The target is an acyl-CoA dehydrogenase family protein from Gammaproteobacteria: MNKLSKMEFASQDKAVDLDALCQEIRERACAGEFDNQAYVSQDIIEKLKKIGVYRALVPKRFGGEEWSPRQFCGLIETLSKADGSVGWVASFGMSPAYLGSLPEETLKELYQNGPDVVFAGGIFPPQP

The starting binder is a nanobody, numbered sequentially along its chain: EVQLVESGGGLVQAGGSLRLSCVASGISIRNNLLAWYRQPPGNERDWVATIFLDGTLYADSVKGRFTVSRDNAKNTLYLQMNSLEPEDTATYYCWDFNNFIWGQGTLVTVSS

Computed backbone of the complex, before any changes:
Amino acid sequence: MNKLSKMEFASQDKAVDLDALCQEIRERACAGEFDNQAYVSQDIIEKLKKIGVYRALVPKRFGGEEWSPRQFCGLIETLSKADGSVGWVASFGMSPAYLGSLPEETLKELYQNGPDVVFAGGIFPPQP
Amino acid sequence: EVQLVESGGGLVQAGGSLRLSCVASGISIRNNLLAWYRQPPGNERDWVATIFLDGTLYADSVKGRFTVSRDNAKNTLYLQMNSLEPEDTATYYCWDFNNFIWGQGTLVTVSS
Repeated sequence: MNKLSKMEFASQDKAVDLDALCQEIRERACAGEFDNQAYVSQDIIEKLKKIGVYRALVPKRFGGEEWSPRQFCGLIETLSKADGSVGWVASFGMSPAYLGSLPEETLKELYQNGPDVVFAGGIFPPQP
Repeated sequence: EVQLVESGGGLVQAGGSLRLSCVASGISIRNNLLAWYRQPPGNERDWVATIFLDGTLYADSVKGRFTVSRDNAKNTLYLQMNSLEPEDTATYYCWDFNNFIWGQGTLVTVSS
């Protein structure tokens, strides 16, 4: 059993099929979308949010899934194979792992509107 | 050729306001994870504020007085500083988490 296909994104409006998202990302990458812009389009970011990228590492007390970093790296690896720029943006879902040293009051503020907090959408454009 | 350049620092009386700018050149900071830090004279660099795609966070010492914002079209990060206190005296730096670069700093001096 593929561990990524077993990972259920439990808290969602609708589950987004990871394989379908990766196929869409590959098609958009082949069309050149990420070659000349310094950011990932908002609709892809919303789809990353819906598959649970941003809640994966968030503590359960804030509505997250509390994945291990190893599980999360597997998800990022899968997305990065579809497109490196999208994988980069998704990797900022790792932010909860290093934010754990913030005061509890600051974490409550960060997650006051739910666990799906997107930290960045910027990417490095290709060098000429 | 790649750099962040802060500006807008200076001498201001307590209770006053300043707006700092951090302009990126040679790179895009559009939608990046960005922060302001400050280094008071003789002290370590302290976190001030962070702006990310879905929101902002502030250190307790500046909450309610400082506002971080950005203008993606101008490739610029801002820090609006109101109700300044002598304890806000520091060199202010912008930081770009995506590109792993610091600006050169801009000095803010708040006199009583």

All structures here, and all verdicts on binding, are computed rather than measured.

## Variant 1

If you ordered G55N, would it bind better or worse than the starting design?

Result: Worse, by prediction. The binder's G55, in CDR2, has no steady target contact, and the variant cannot be docked reliably. Contacts don't explain this, though the loop may need glycine's flexibility.

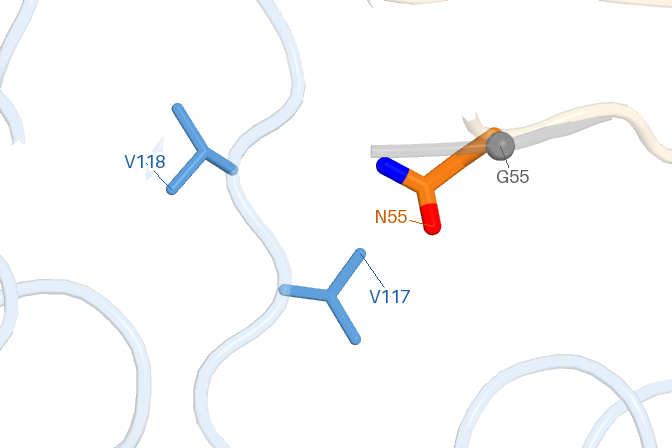
G55N overlaid on the earlier pose near target V117 and V118, with the old side chain gray, the new one orange and target residues blue. Only one of the repeated predictions is pictured each time, with dashes for its possible hydrogen bonds; the text follows the consensus of the predictions, so the two can differ.

## Variant 2

Does N31K+L53S weaken or strengthen binding?

Result: It weakens predicted binding. In CDR1, N31 makes a backbone hydrogen bond with target G121. In CDR2, L53 makes one with target F119 and rests against V118 and A120. The variant's pose is uncertain. Serine may give up useful nonpolar contact, but either mutation could be responsible.

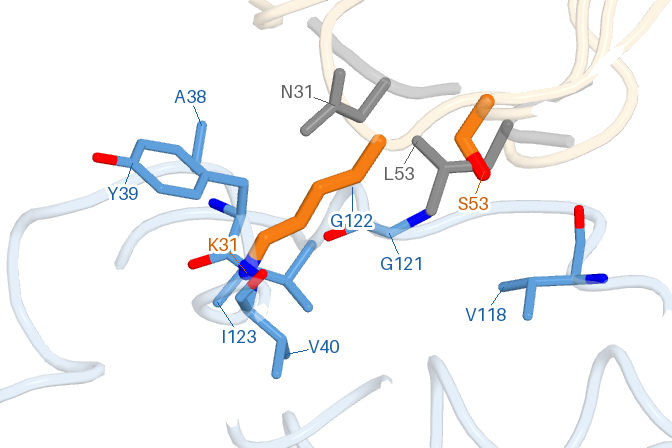
N31K+L53S overlaid on the earlier pose near target Y39, V118 and G121.

## Variant 3

If built, would N31S beat the current lead?

Result: Probably not; it is expected to fall short, and its placement is unclear. Serine could in principle keep the backbone bond to target G121, so asparagine's side chain may matter for fit.

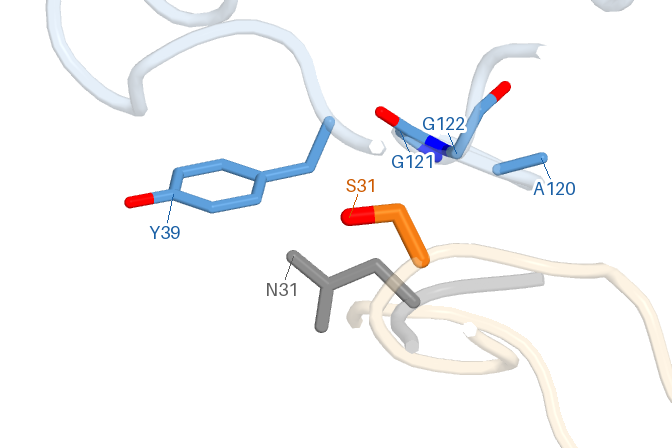
N31S overlaid on the earlier pose near target Y39, A120 and G121.

## Variant 4

What does L33R do to binding?

Result: It impairs modelled binding. The binder's L33, in CDR1, lies against target F92, while the arginine variant finds no dependable pose. A long, charged side chain plausibly fits this nonpolar spot poorly.

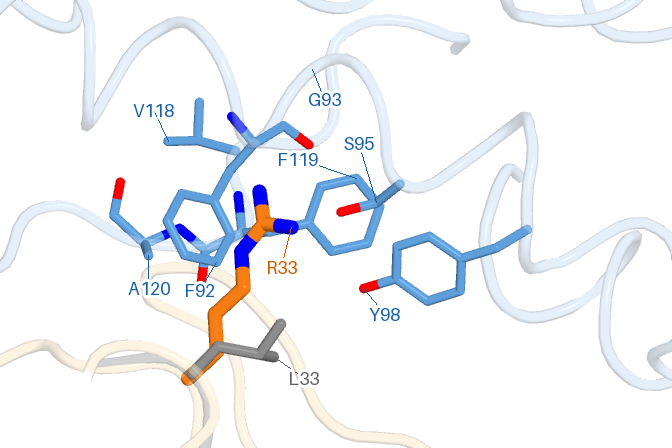
L33R overlaid on the earlier pose near target F92, S95 and F119.

## Variant 5

Would L53V bind better or worse than the current lead?

Result: Worse; predicted binding drops, with no trustworthy pose. Valine is still hydrophobic, but it is shorter and branches next to the backbone, so it may not reproduce leucine's fit against target V118 and A120.

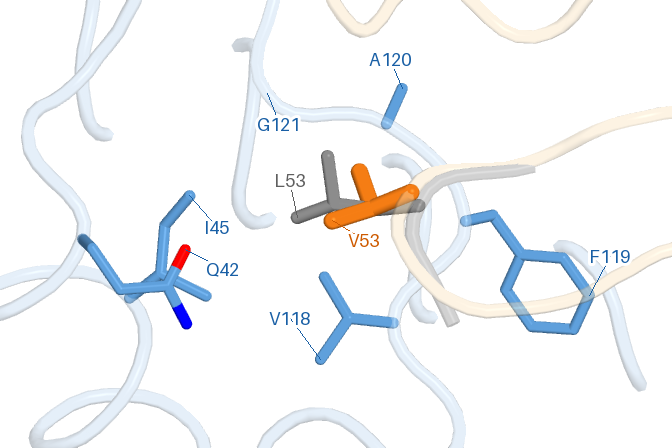
L53V overlaid on the earlier pose near target V118, F119 and A120.

## Variant 6

Does R30W+F100V strengthen or weaken binding?

Result: Computed binding weakens. In the lead, CDR1's R30 leans on target Y39 and CDR3's F100 only grazes target W88. The variant cannot be placed with confidence, and the effects of adding one ring and removing another can't be separated.

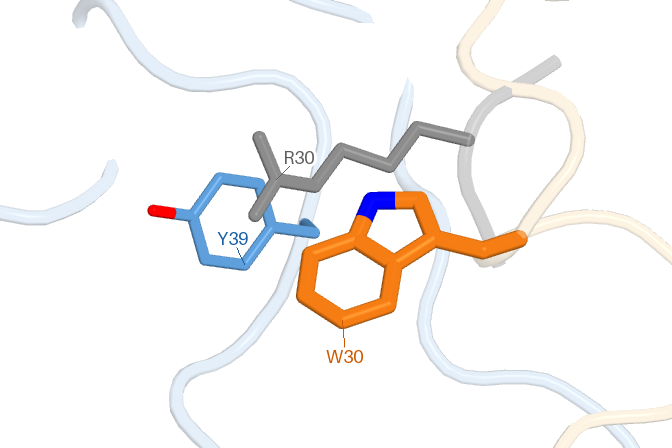
R30W overlaid on the earlier pose beside target Y39.

## Variant 7

Would L57G outdo the current lead?

Result: Probably not; it is predicted to bind less well, and its pose is unresolved. The binder's L57, in CDR2, covers T106, E109 and L110 on a target helix. Glycine has no side chain, which likely leaves that patch bare.

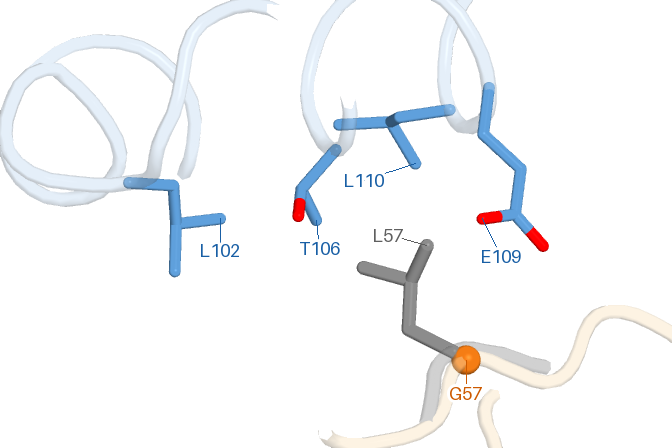
L57G overlaid on the earlier pose near target T106, E109 and L110.

## Variant 8

How does R30T+D54P affect binding?

Result: It impairs predicted binding, leaving no credible pose. R30 contacts target Y39, while D54, in CDR2, forms a salt bridge with target K49 and hydrogen bonds with V118's backbone. Proline lacks both the charge and a backbone NH, a plausible cost, though R30T may contribute.

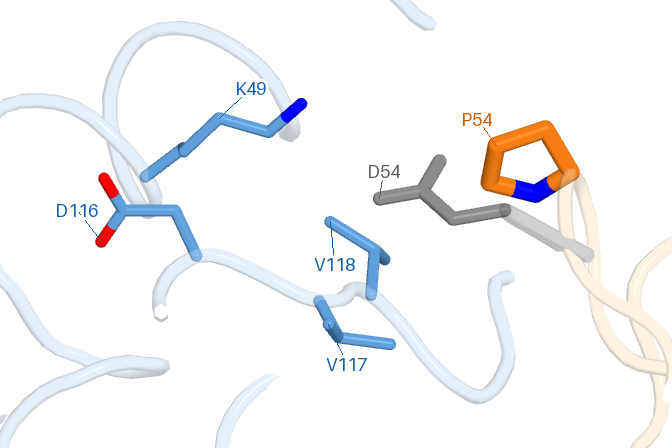
D54P overlaid on the earlier pose near target K49 and V118.

## Variant 9

If you ordered L53F+L57V, should you expect better or worse binding?

Result: Worse; the model shows a drop and no reliable pose. The leucines sit against target V118 and A120 and the helix around L110, respectively. Both replacements are hydrophobic, suggesting that shape matters too, but neither can be blamed alone.

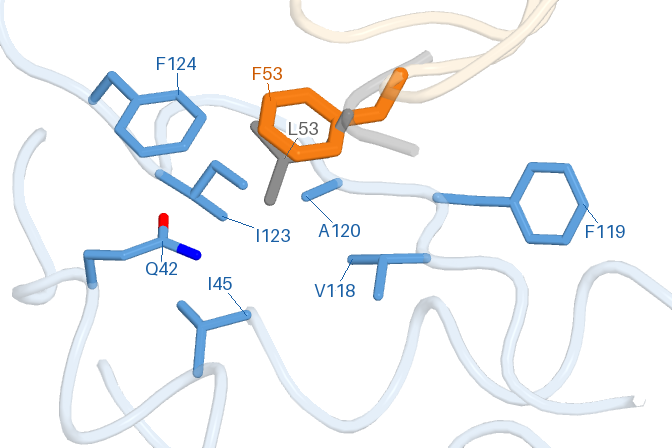
L53F near target V118, F119 and A120.

## Variant 10

Does L33F weaken or strengthen binding?

Result: It is predicted to weaken it. Phenylalanine might seem a natural partner for target F92, which the binder's L33 touches, yet the docking becomes uncertain. The rigid ring may be too bulky.

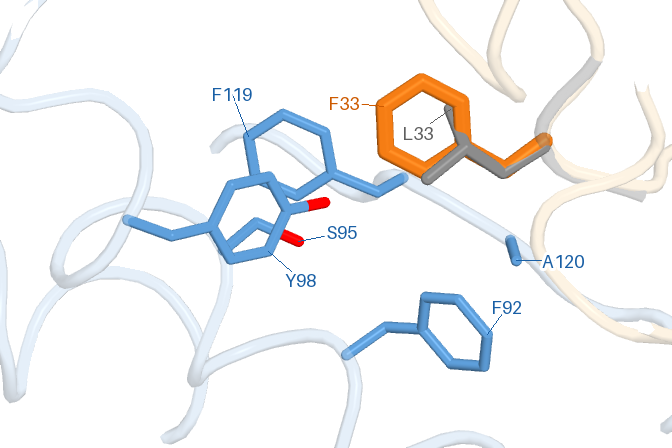
L33F overlaid on the earlier pose near target F92, S95 and F119.

## Variant 11

Would L33Y, once made, beat the current lead?

Result: Probably not; it falls short in the prediction, again without a settled pose. Arginine, phenylalanine and tyrosine are all larger than leucine, which suggests limited room beside target F92.

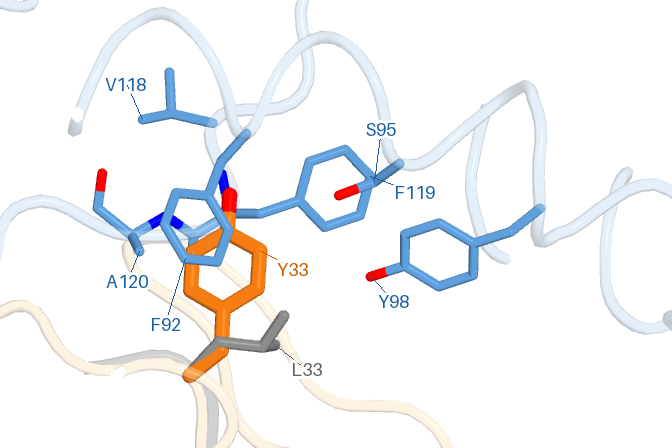
L33Y overlaid on the earlier pose near target F92, S95 and F119.

## Variant 12

What does R30Y do to binding?

Result: It enhances predicted binding and becomes the current lead. The pose shifts, and position 30 trades target Y39 for I123 and P125, nonpolar surfaces that suit a ring. The binder's L33 gains target S95 and L99, and framework W47 gains P103, while D54 loses a hydrogen bond to V118's backbone. The benefit may come from this wider reseating. Tryptophan at 30 was tried only alongside F100V, so it offers no clean comparison.

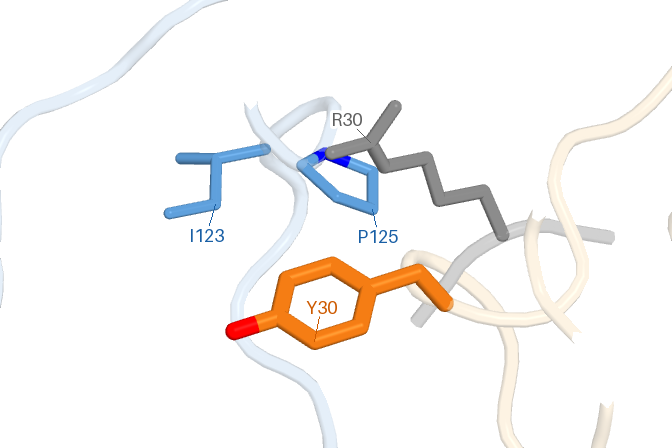
R30Y near target I123 and P125, with the old binder overlaid on the new pose.

## Variant 13

Would Y58S+F97I bind better or worse than the current lead?

Result: Far worse, by prediction, and its position on the target is doubtful. The binder's Y58, in CDR2, just brushes target T106, whereas F97, in CDR3, presses against target Y98 and L99. Losing the ring at 97 is a plausible cause, but Y58S is not ruled out.

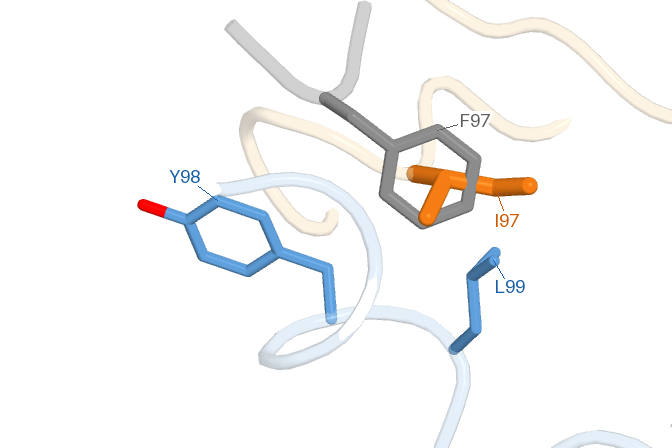
F97I near target Y98 and L99.

## Variant 14

Does N98Y weaken or strengthen binding?

Result: It greatly strengthens modelled binding, and joins R30Y in the current lead. The binder's N98, in CDR3, touches only target F92. Tyrosine keeps that contact, reaches target Y98 and A120, and hydrogen bonds to S95. A ring with a polar tip appears well matched to an aromatic patch containing a serine.

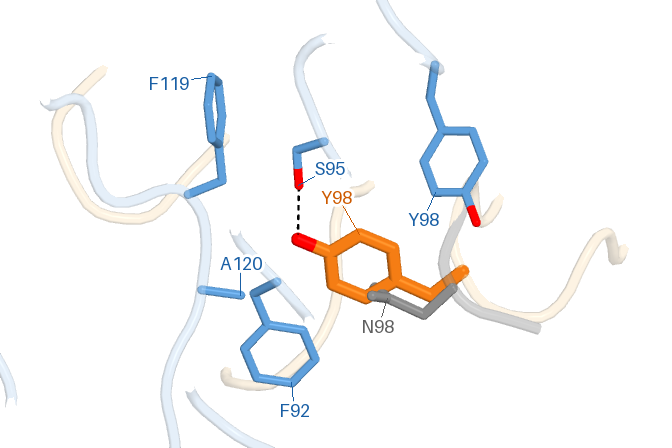
N98Y near target F92, S95, Y98 and A120.

## Variant 15

If built, would F52L+F97Y beat the current lead?

Result: Most likely yes, according to the model, and both mutations are carried forward. In CDR2, L52 keeps phenylalanine's contacts with target L110 and F119 but gives up V117. The binder's Y97 still meets target Y98 and L99.

Elsewhere, the binder's Y30 gains a backbone hydrogen bond with target G121, N31 reaches W88, and L53 reaches G121 while losing its backbone bond with F119. The gain may lie in these adjustments, and neither mutation can be credited alone.

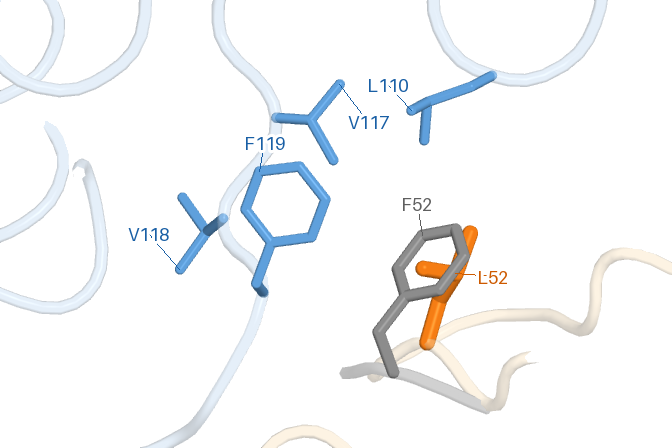
F52L near target L110, V117 and F119.

## Variant 16

What effect does Y98Q have on binding?

Result: It impairs computed binding, so tyrosine stays. Like the original asparagine, glutamine touches only target F92, giving up target Y98, A120 and the hydrogen bond to S95. The binder's L33 picks up S95, but N31 loses a hydrogen bond to target G121's backbone. A polar amide apparently cannot replace the ring.

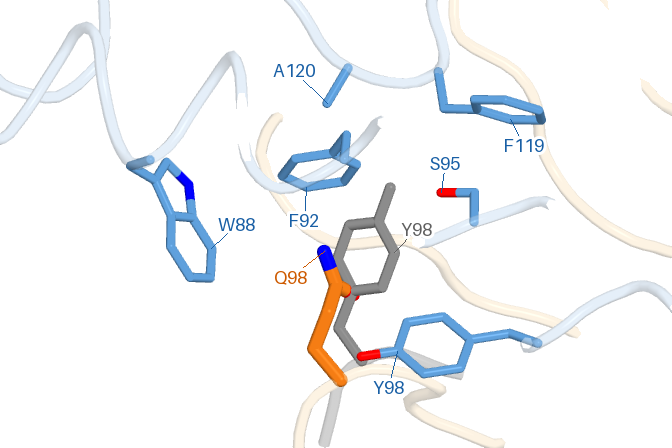
Y98Q near target F92, S95, Y98 and A120.

## The final design

The best design carries R30Y+F52L+F97Y+N98Y and is predicted to bind far better than the start, with a confidently modelled interface: EVQLVESGGGLVQAGGSLRLSCVASGISIYNNLLAWYRQPPGNERDWVATILLDGTLYADSVKGRFTVSRDNAKNTLYLQMNSLEPEDTATYYCWDYYNFIWGQGTLVTVSS

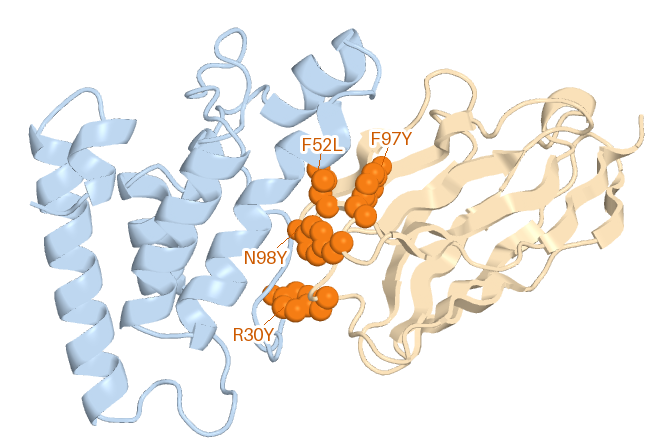
The final complex, with the target pale blue, the binder pale orange and side chains that differ from the start as orange spheres.

## What this target wants

The predictions favor aromatic CDR3 residues against the target's F92, Y98 and L99. Tyrosine at binder position 98 has the clearest support, combining ring packing with a hydrogen bond to target S95. Binder Y97 and F100 also meet target Y98.

In CDR1, they favor tyrosine at 30 and asparagine at 31, both hydrogen bonding to target G121's backbone, and a compact leucine at 33, which ends up against target L99 and F119.

In CDR2, the favored design uses leucines at 52, 53 and 57 to cover the target's V118–G121 stretch and the helix around L110, and keeps G55. From the framework, W47 rests on target L102, P103 and T106, and K63 forms a salt bridge with E109.

The predictions argue against larger residues at binder position 33, serine at 31, valine at 53, asparagine at 55, glycine at 57 and amides at 98. Proline at 54 and isoleucine at 97 are also suspect, though each was tried only in a pair.